Engineer: The target is a DUF6455 domain-containing protein from Methyloceanibacter.

Target sequence: MPNSRLLWPTREELRQRYELMDRMMETRGVDVLAALRVDGGLAFIEARAKCRYCQHEGVCRHWLASEGQRGPADFCPNAAFFKSLIES

Starting nanobody, numbered sequentially: EVQLVESGGGLVQPGGSLRLSCAASGRTSRVYVMAWFRQAPGQEREFVAGIRLLSGSTLYADSVRGRFTNSRDNSKNTLYLQMNSLRAEDTAVYYCAAREPGRYTDISYPSNYNYWGQGTLVTVSS

Computed backbone of the complex, before any changes:
């Protein structure tokens, strides 16, 4: 079983990672339908992949638990993607 | 604005089943969470079930876990609550709710929700 710990997370672990992404999008007010349409949907798939392998989960959870502090979400690999989808 | 319309309430015997529907319309592109709450006479509104729409992740109140199931139609604009093994204490007006984008730590707090339907009555009685 040497490499199984380095493979894909369990279905539940994957769901938890995507939940963080969804919470980040909600916090920032991202238009979800617009996000799903970028590049025929491929951009959203890439954003999910970035979040799945993100090494900043702890920072992300802390940021989401904090009152909407002004600190930019620079730790987030999807920050630019989300910013482009926040209208007015 | 988001409009929510519940349906499917009615009278049912203990042990029976009922399926509630919540149709969402309006500016739904920024709705990430929908939830069901209920209110019995003389009680405060209590959380029943919630769902994060993109992930499908669900949370249930302990009193309904194992008996109630959230689901949604392929149409993407309708949330269902399947209620099985109904008990007298499930008698209440059931409300569908949605919230504006923002920073939240919990989906079970009714004060975090901006949009509410008018409710649908479920009565469990022999």
């Amino acid at each position: 079983m040497p490499n199984s710990r380095l493979l894909w997370p369990t279905r539940e672990e994957l769901r938890q990672r995507y939940e963080l992404m969804d919470r980040m999008m909600e916090t920032r007010g991202v238009d979800v339908l617009a996000a799903l349409r970028v590049d025929g949907g491929l951009a959203f798939i890439e954003a999910r992949a970035k979040c799945r392998y993100c090494q900043h989960e702890g920072v992300c959870r802390h940021w989401l638990a904090s009152e909407g502090q002004r600190g930019p979400a620079d730790f987030c690999p999807n920050a630019a993607f989300f910013k482009s989808l926040i209208e007015s | 604005e988001v409009q929510l319309v519940e349906s499917g309430g009615g009278l049912v015997q203990p042990g029976g089943s009922l399926r509630l529907s919540c149709a969402a319309s309006g500016r739904t592109s920024r709705v990430y969470v929908m939830a069901w709450f209920r209110q019995a006479p003389g009680q405060e509104r209590e959380f029943v079930a919630g769902i994060r729409l993109l992930s499908g992740s669900t949370l249930y109140a302990d009193s309904v876990r194992g008996r109630f199931t959230n689901s949604r139609d392929n149409s993407k604009n309708t949330l269902y609550l399947q209620m099985n093994s109904l008990r007298a204490e499930d008698t209440a007006v059931y409300y569908c709710a949605a919230r504006e984008p923002g920073r939240y730590t919990d989906i079970s707090y009714p004060s975090n929700y901006n949009y509410w339907g008018q409710g649908t009555l479920v009565t469990v009685s022999s």

Analyst: All structures and binding effects here are computed, and none is measured.

Engineer: Is the nanobody mutant with R30Q and Y32F predicted to bind worse?

Analyst: Yes, far worse, with no reliable pose. In the parent's CDR1, Arg30 rests against target Asp31. Binder Tyr32 lies on target Met25, Glu26 and Val32 and hydrogen-bonds to the Val30 backbone. Phenylalanine lacks the hydroxyl and glutamine the charge, so either loss could matter.

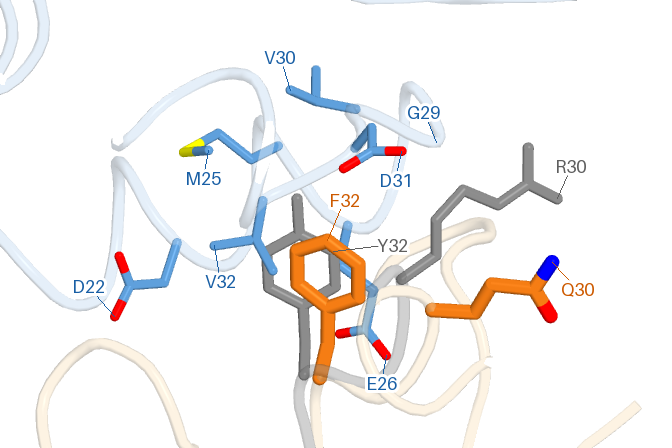
Y32F and R30Q on the parent's pose near target Met25, Glu26 and Asp31, with old side chains gray, new ones orange and target residues blue. In every panel, a dashed line is a polar contact in that particular model; the description keeps to bonds found in a majority of the models.

Engineer: How does predicted affinity change with L54R and G102N?

Analyst: It falls steeply, and the placement becomes uncertain. CDR2 Leu54 sits against target Asp22, Met25, Val32 and Phe44, a mostly greasy patch that probably resists arginine. CDR3 Gly102 makes a backbone-to-backbone hydrogen bond with target Glu26, which a side chain might disturb.

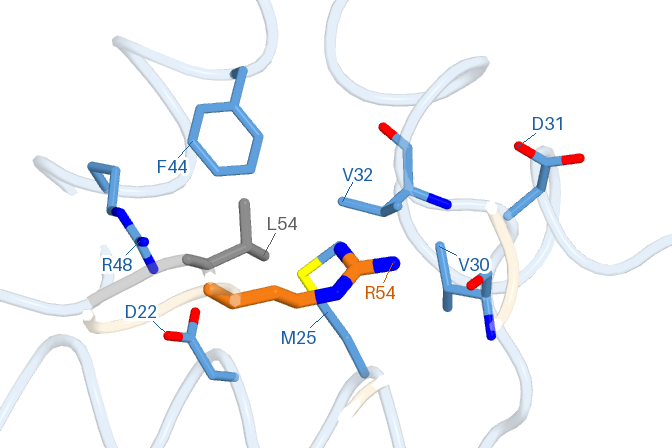
L54R on the parent's pose, near target Met25, Val32 and Phe44.

Engineer: With S29L and Y32N, would binding suffer?

Analyst: Yes, it is predicted to suffer badly, with no dependable pose. CDR1 Ser29 hydrogen-bonds to target Asp31 and the Val32 backbone, and touches Leu33. Leucine has no hydroxyl to offer, while asparagine at binder position 32 gives up the ring's broad surface.

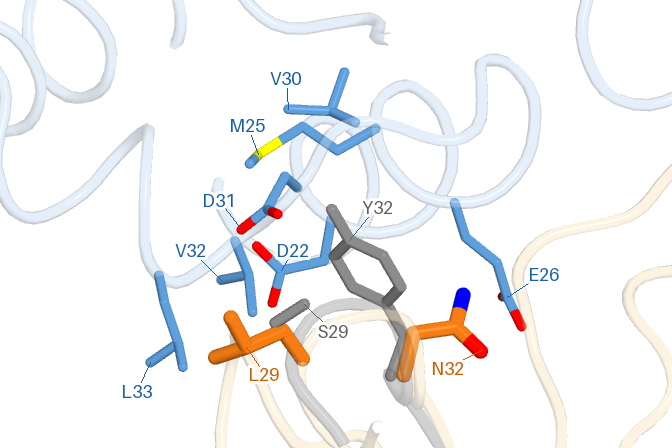
Y32N and S29L on the parent's pose, near target Met25, Asp31 and Leu33.

Engineer: Is the S29D, V33Q mutant predicted to improve on the parent?

Analyst: No, it is a large step backward and finds no convincing pose. Binder Asp29 would face target Asp31, plausibly trading a hydrogen bond for repulsion. CDR1 Val33 only grazes target Glu26, but that swap may contribute too.

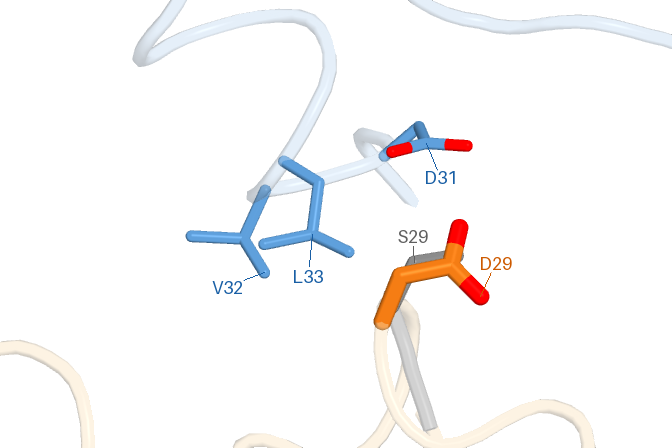
S29D on the parent's pose, near target Asp31, Val32 and Leu33.

Engineer: Can Y32I with G102H be regarded as beneficial?

Analyst: No, the pair is predicted to be very detrimental, leaving the pose unresolved. Isoleucine cannot reproduce binder Tyr32's hydrogen bond, and histidine may crowd the backbone where it meets target Glu26.

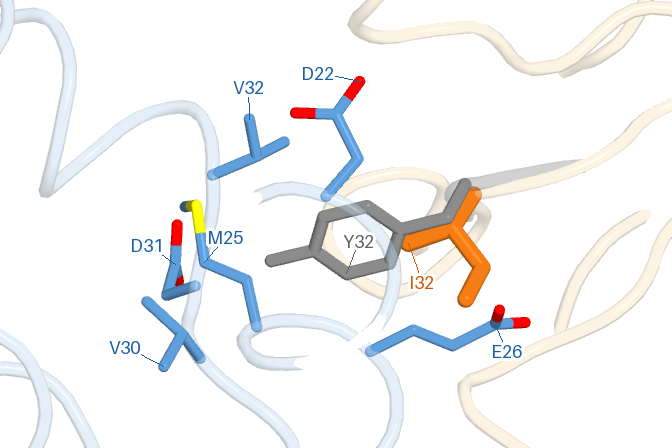
Y32I on the parent's pose, near target Met25, Glu26 and Val30.

Engineer: Will the Y32L, S57Y mutant bind worse?

Analyst: Yes, far worse in the prediction, again without a trustworthy pose. Leucine keeps binder position 32 greasy but loses both ring and hydroxyl. CDR2 Ser57, which touches target Arg15, also becomes much bulkier, so the cause is ambiguous.

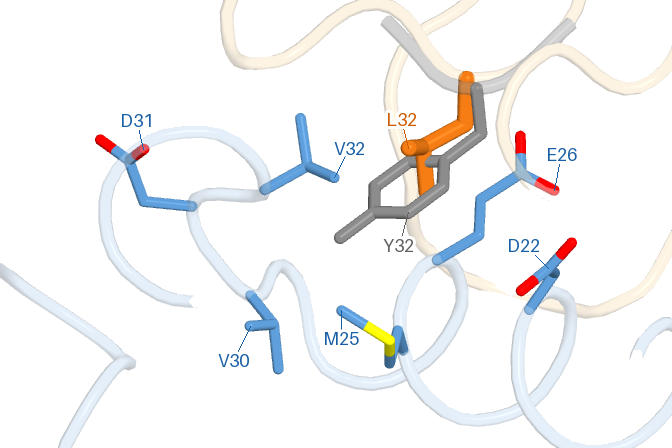
Y32L on the parent's pose, near target Met25, Val30 and Val32.

Engineer: What do L54V and E100R do to predicted affinity?

Analyst: It holds about steady, and the parent stays. Binder Val54 loses leucine's reach to target Met25, Val32 and Phe44, but still touches Asp22 and adds a backbone hydrogen bond to it. Binder Ser55 gains contact with target Glu19, and these additions may compensate. CDR3 position 100 only brushes target Glu26 with either charge.

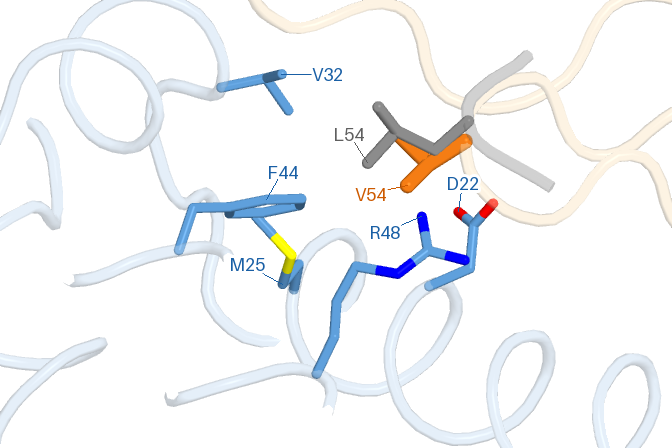
L54V near target Asp22, Met25, Val32 and Phe44.

Engineer: Would binding suffer with R99K and P101A?

Analyst: No, it is predicted to improve, and this becomes the parent. In CDR3, Lys99 keeps the salt bridge to target Glu26, and Ala101 still rests on target Gly29. The differences lie elsewhere. Binder Tyr32 adds a hydrogen bond to the target's Met25 backbone, and binder Tyr104 reaches target Arg23. Binder Arg103 leaves target Thr27 and Ser66 for a salt bridge with Glu67, while binder Arg52 loses its bridge to target Glu19. Removing proline may let the loop settle differently, though neither swap is isolated.

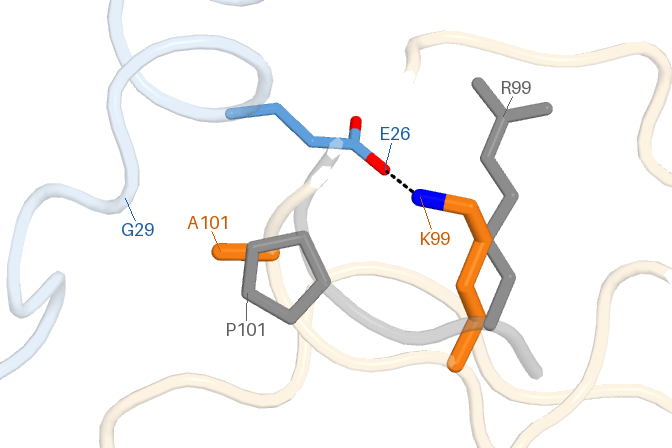
P101A and R99K near target Glu26 and Gly29.

Engineer: Are A101S and Y104S a predicted improvement on that parent?

Analyst: No, a big step backward, with no credible pose. Serine removes the ring that binder Tyr104 lays against target Arg23 and Glu26, and makes binder position 101 polar beside target Gly29. The lost ring seems the likelier cause.

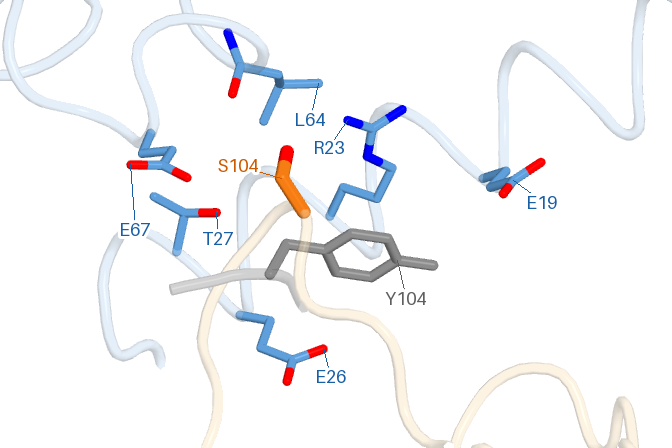
Y104S on the parent's pose, near target Arg23 and Glu26.

Engineer: Do L54P and G102S help engage the target?

Analyst: No, they are predicted to do great harm, and no clear pose emerges. Proline shortens binder Leu54's reach and constrains CDR2. Even serine may hinder the backbone geometry that binder Gly102 uses at target Glu26.

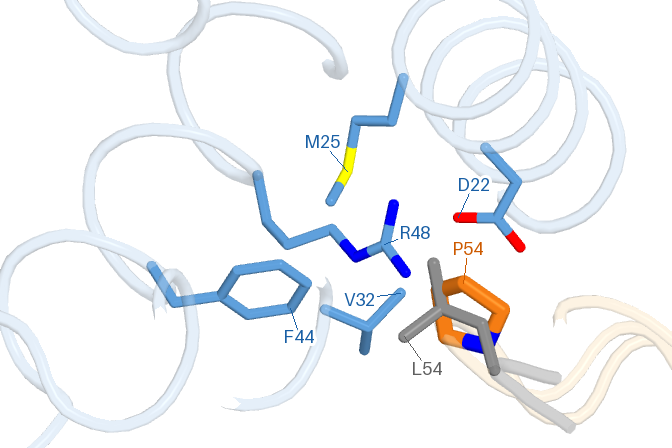
L54P near target Met25, Val32 and Phe44.

Engineer: Is the L54T, G102D mutant expected to bind worse?

Analyst: Yes, much worse, with its placement in doubt. Threonine brings a hydroxyl toward the target's greasy patch, and binder Asp102 would put negative charge beside target Glu26. Either could be unfavorable.

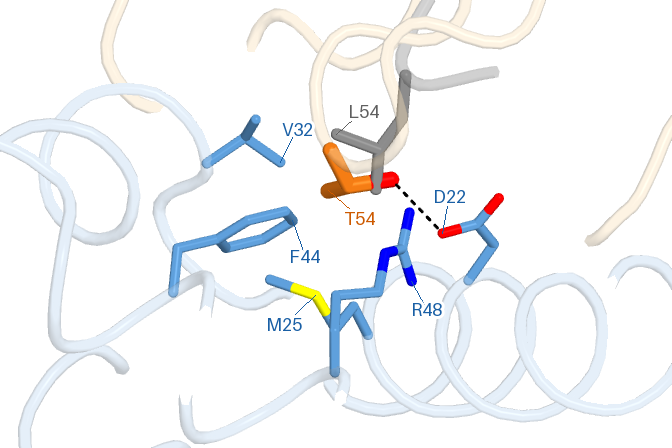
L54T near target Met25, Val32 and Phe44.

Engineer: How does predicted affinity respond to L54V and S55D?

Analyst: It drops sharply, and the pose is unreliable. Binder Ser55 skims target Asp22, so aspartate there could be repelled. Valine was tolerated earlier, which casts suspicion on S55D, although both the parent and the accompanying swap differed then.

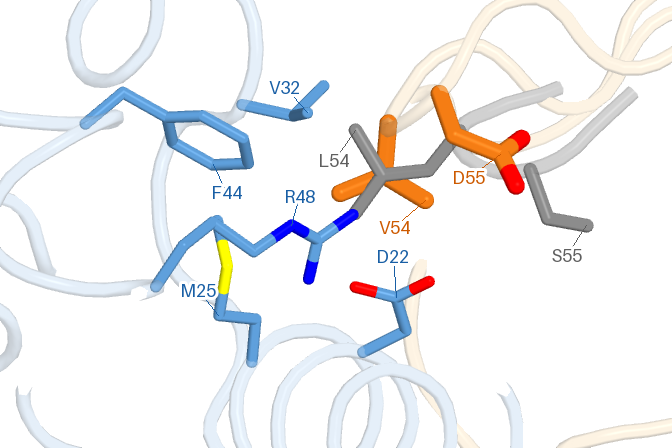
L54V and S55D near target Asp22, Met25 and Phe44.

Engineer: If E100L and A101P are made, does binding suffer?

Analyst: Yes, heavily, according to the prediction. Binder position 100 still only grazes target Glu26, while the restored proline touches both Glu26 and Gly29. Binder Arg52 regains its bridge to target Glu19 but sits near the like-charged Arg23. The binder loses Arg103's bridge to target Glu67, plus the hydrogen bonds from Ser29 and Tyr32 to the target's Val32 and Met25 backbones. This partly reverses the earlier rearrangement, suggesting proline is responsible.

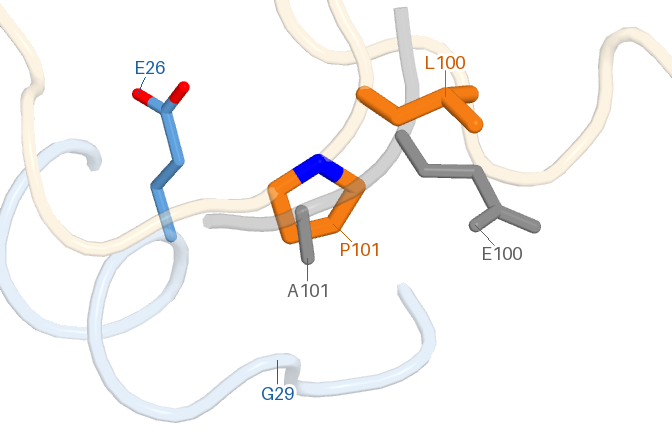
A101P and E100L near target Glu26 and Gly29.

Engineer: Is Y32D with L54H predicted to beat the parent?

Analyst: No, it falls far behind and has no settled pose. Binder Tyr32 and Leu54 both cover target Met25 and Val32. Polar replacements probably suit that surface poorly, and aspartate would also lie near target Glu26.

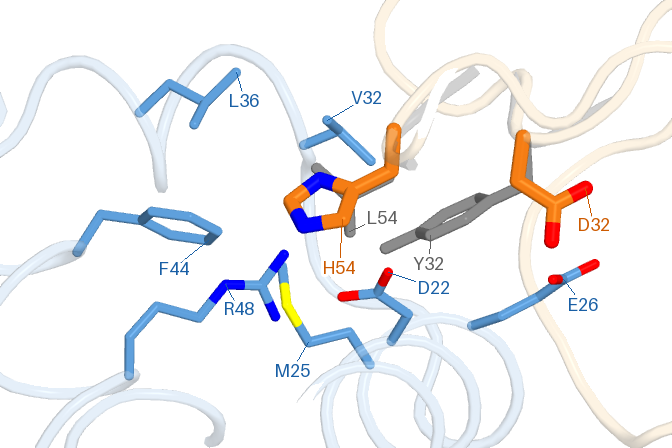
L54H and Y32D on the parent's pose, near target Met25, Glu26 and Val32.

Engineer: Can S29K and R52K be considered beneficial?

Analyst: No, they are predicted to be strongly detrimental. Binder Lys29 keeps the backbone bond to target Val32 and touches Asp31, but loses serine's hydrogen bond to Asp31 and its contact with Leu33. Binder position 52 loses its faint contact with target Glu26. A new salt bridge from binder Arg27 to target Glu87 apparently cannot compensate.

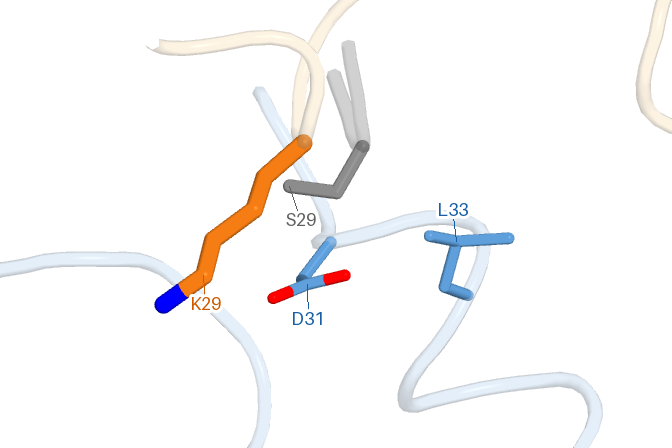
S29K near target Asp31 and Leu33.

Engineer: Is the E100R, G102R mutant going to bind worse?

Analyst: Yes, predicted binding is far worse, with no firm pose. Arginine might seem a good match for target Glu26, but binder Gly102 binds it through the backbone, where bulk may interfere. E100R was tolerated in another context, making G102R the stronger suspect.

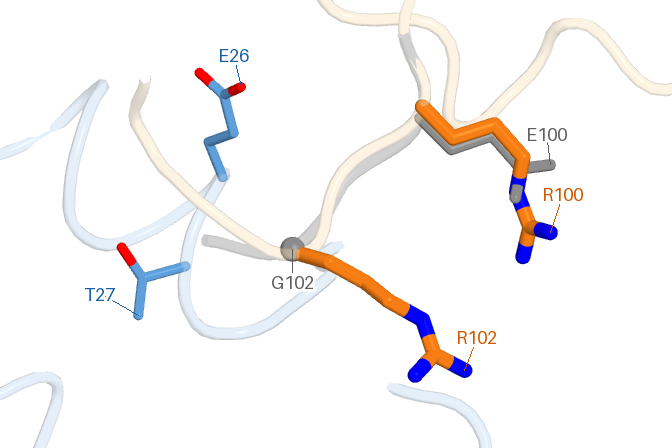
G102R and E100R near target Glu26 and Thr27.

Engineer: What happens to predicted affinity with S55I and Y104N?

Analyst: It falls a long way. Binder Ile55 gains contact with target Tyr18 and a backbone hydrogen bond to Asp22, and binder Arg52 again bridges to target Glu19 near Arg23. But binder Asn104 leaves target Arg23 and Glu26 for Glu67, and binder Arg103 loses its bridge there. The CDR3 losses plausibly outweigh the CDR2 gains.

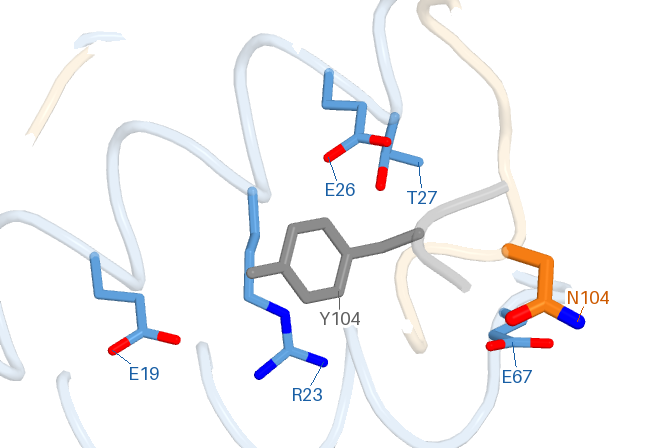
Y104N near target Arg23, Glu26 and Glu67.

Engineer: Would E100L and S108E make binding suffer?

Analyst: No, predicted binding improves, and both swaps are kept. Binder Leu100 only brushes target Glu26, and CDR3 position 108 has no lasting target contact before or after. Binder Arg30 gains contact with target Asp31, but the contacts do not really explain the improvement.

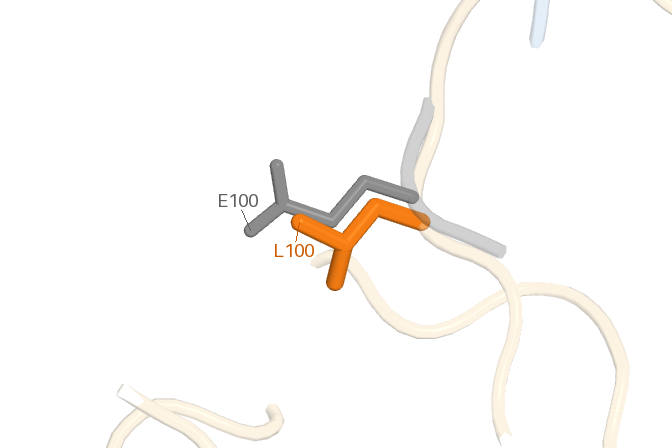
E100L, with no target residue close enough to be drawn.

Engineer: Which design is best overall?

Analyst: That one, carrying R99K, E100L, P101A and S108E. It is predicted to bind far better than the start, with a moderately confident interface.

Its sequence: EVQLVESGGGLVQPGGSLRLSCAASGRTSRVYVMAWFRQAPGQEREFVAGIRLLSGSTLYADSVRGRFTNSRDNSKNTLYLQMNSLRAEDTAVYYCAAKLAGRYTDIEYPSNYNYWGQGTLVTVSS

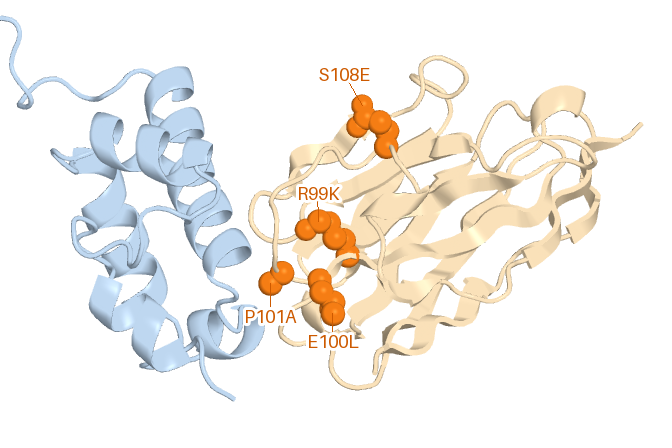
The final complex, with the target pale blue, the binder pale orange and side chains that differ from the start as orange spheres.

Engineer: What does this target want from a binder?

Analyst: The predictions favor covering target Met25, Val32 and Phe44 with the binder's Tyr32 and a greasy residue at 54, leucine reaching further than valine. The tyrosine also hydrogen-bonds to the target backbone. In CDR1, small, polar Ser29 suits target Asp31, while Arg30 ends up hydrogen-bonding to target Gly29, Leu85, Ile86 and Ser88.

Around target Glu26, they favor a positive charge at binder position 99, alanine over proline at 101, glycine at 102 and a tyrosine ring at 104, with binder Arg103 pairing with target Glu67. Binder position 100 appears more permissive.

They disfavor replacing the binder's Tyr32 or Gly102, shrinking Tyr104, making position 54 polar, or placing acids at 29 or 55 beside the target's aspartates. Every swap comes paired with another, so these single-position preferences remain inferences.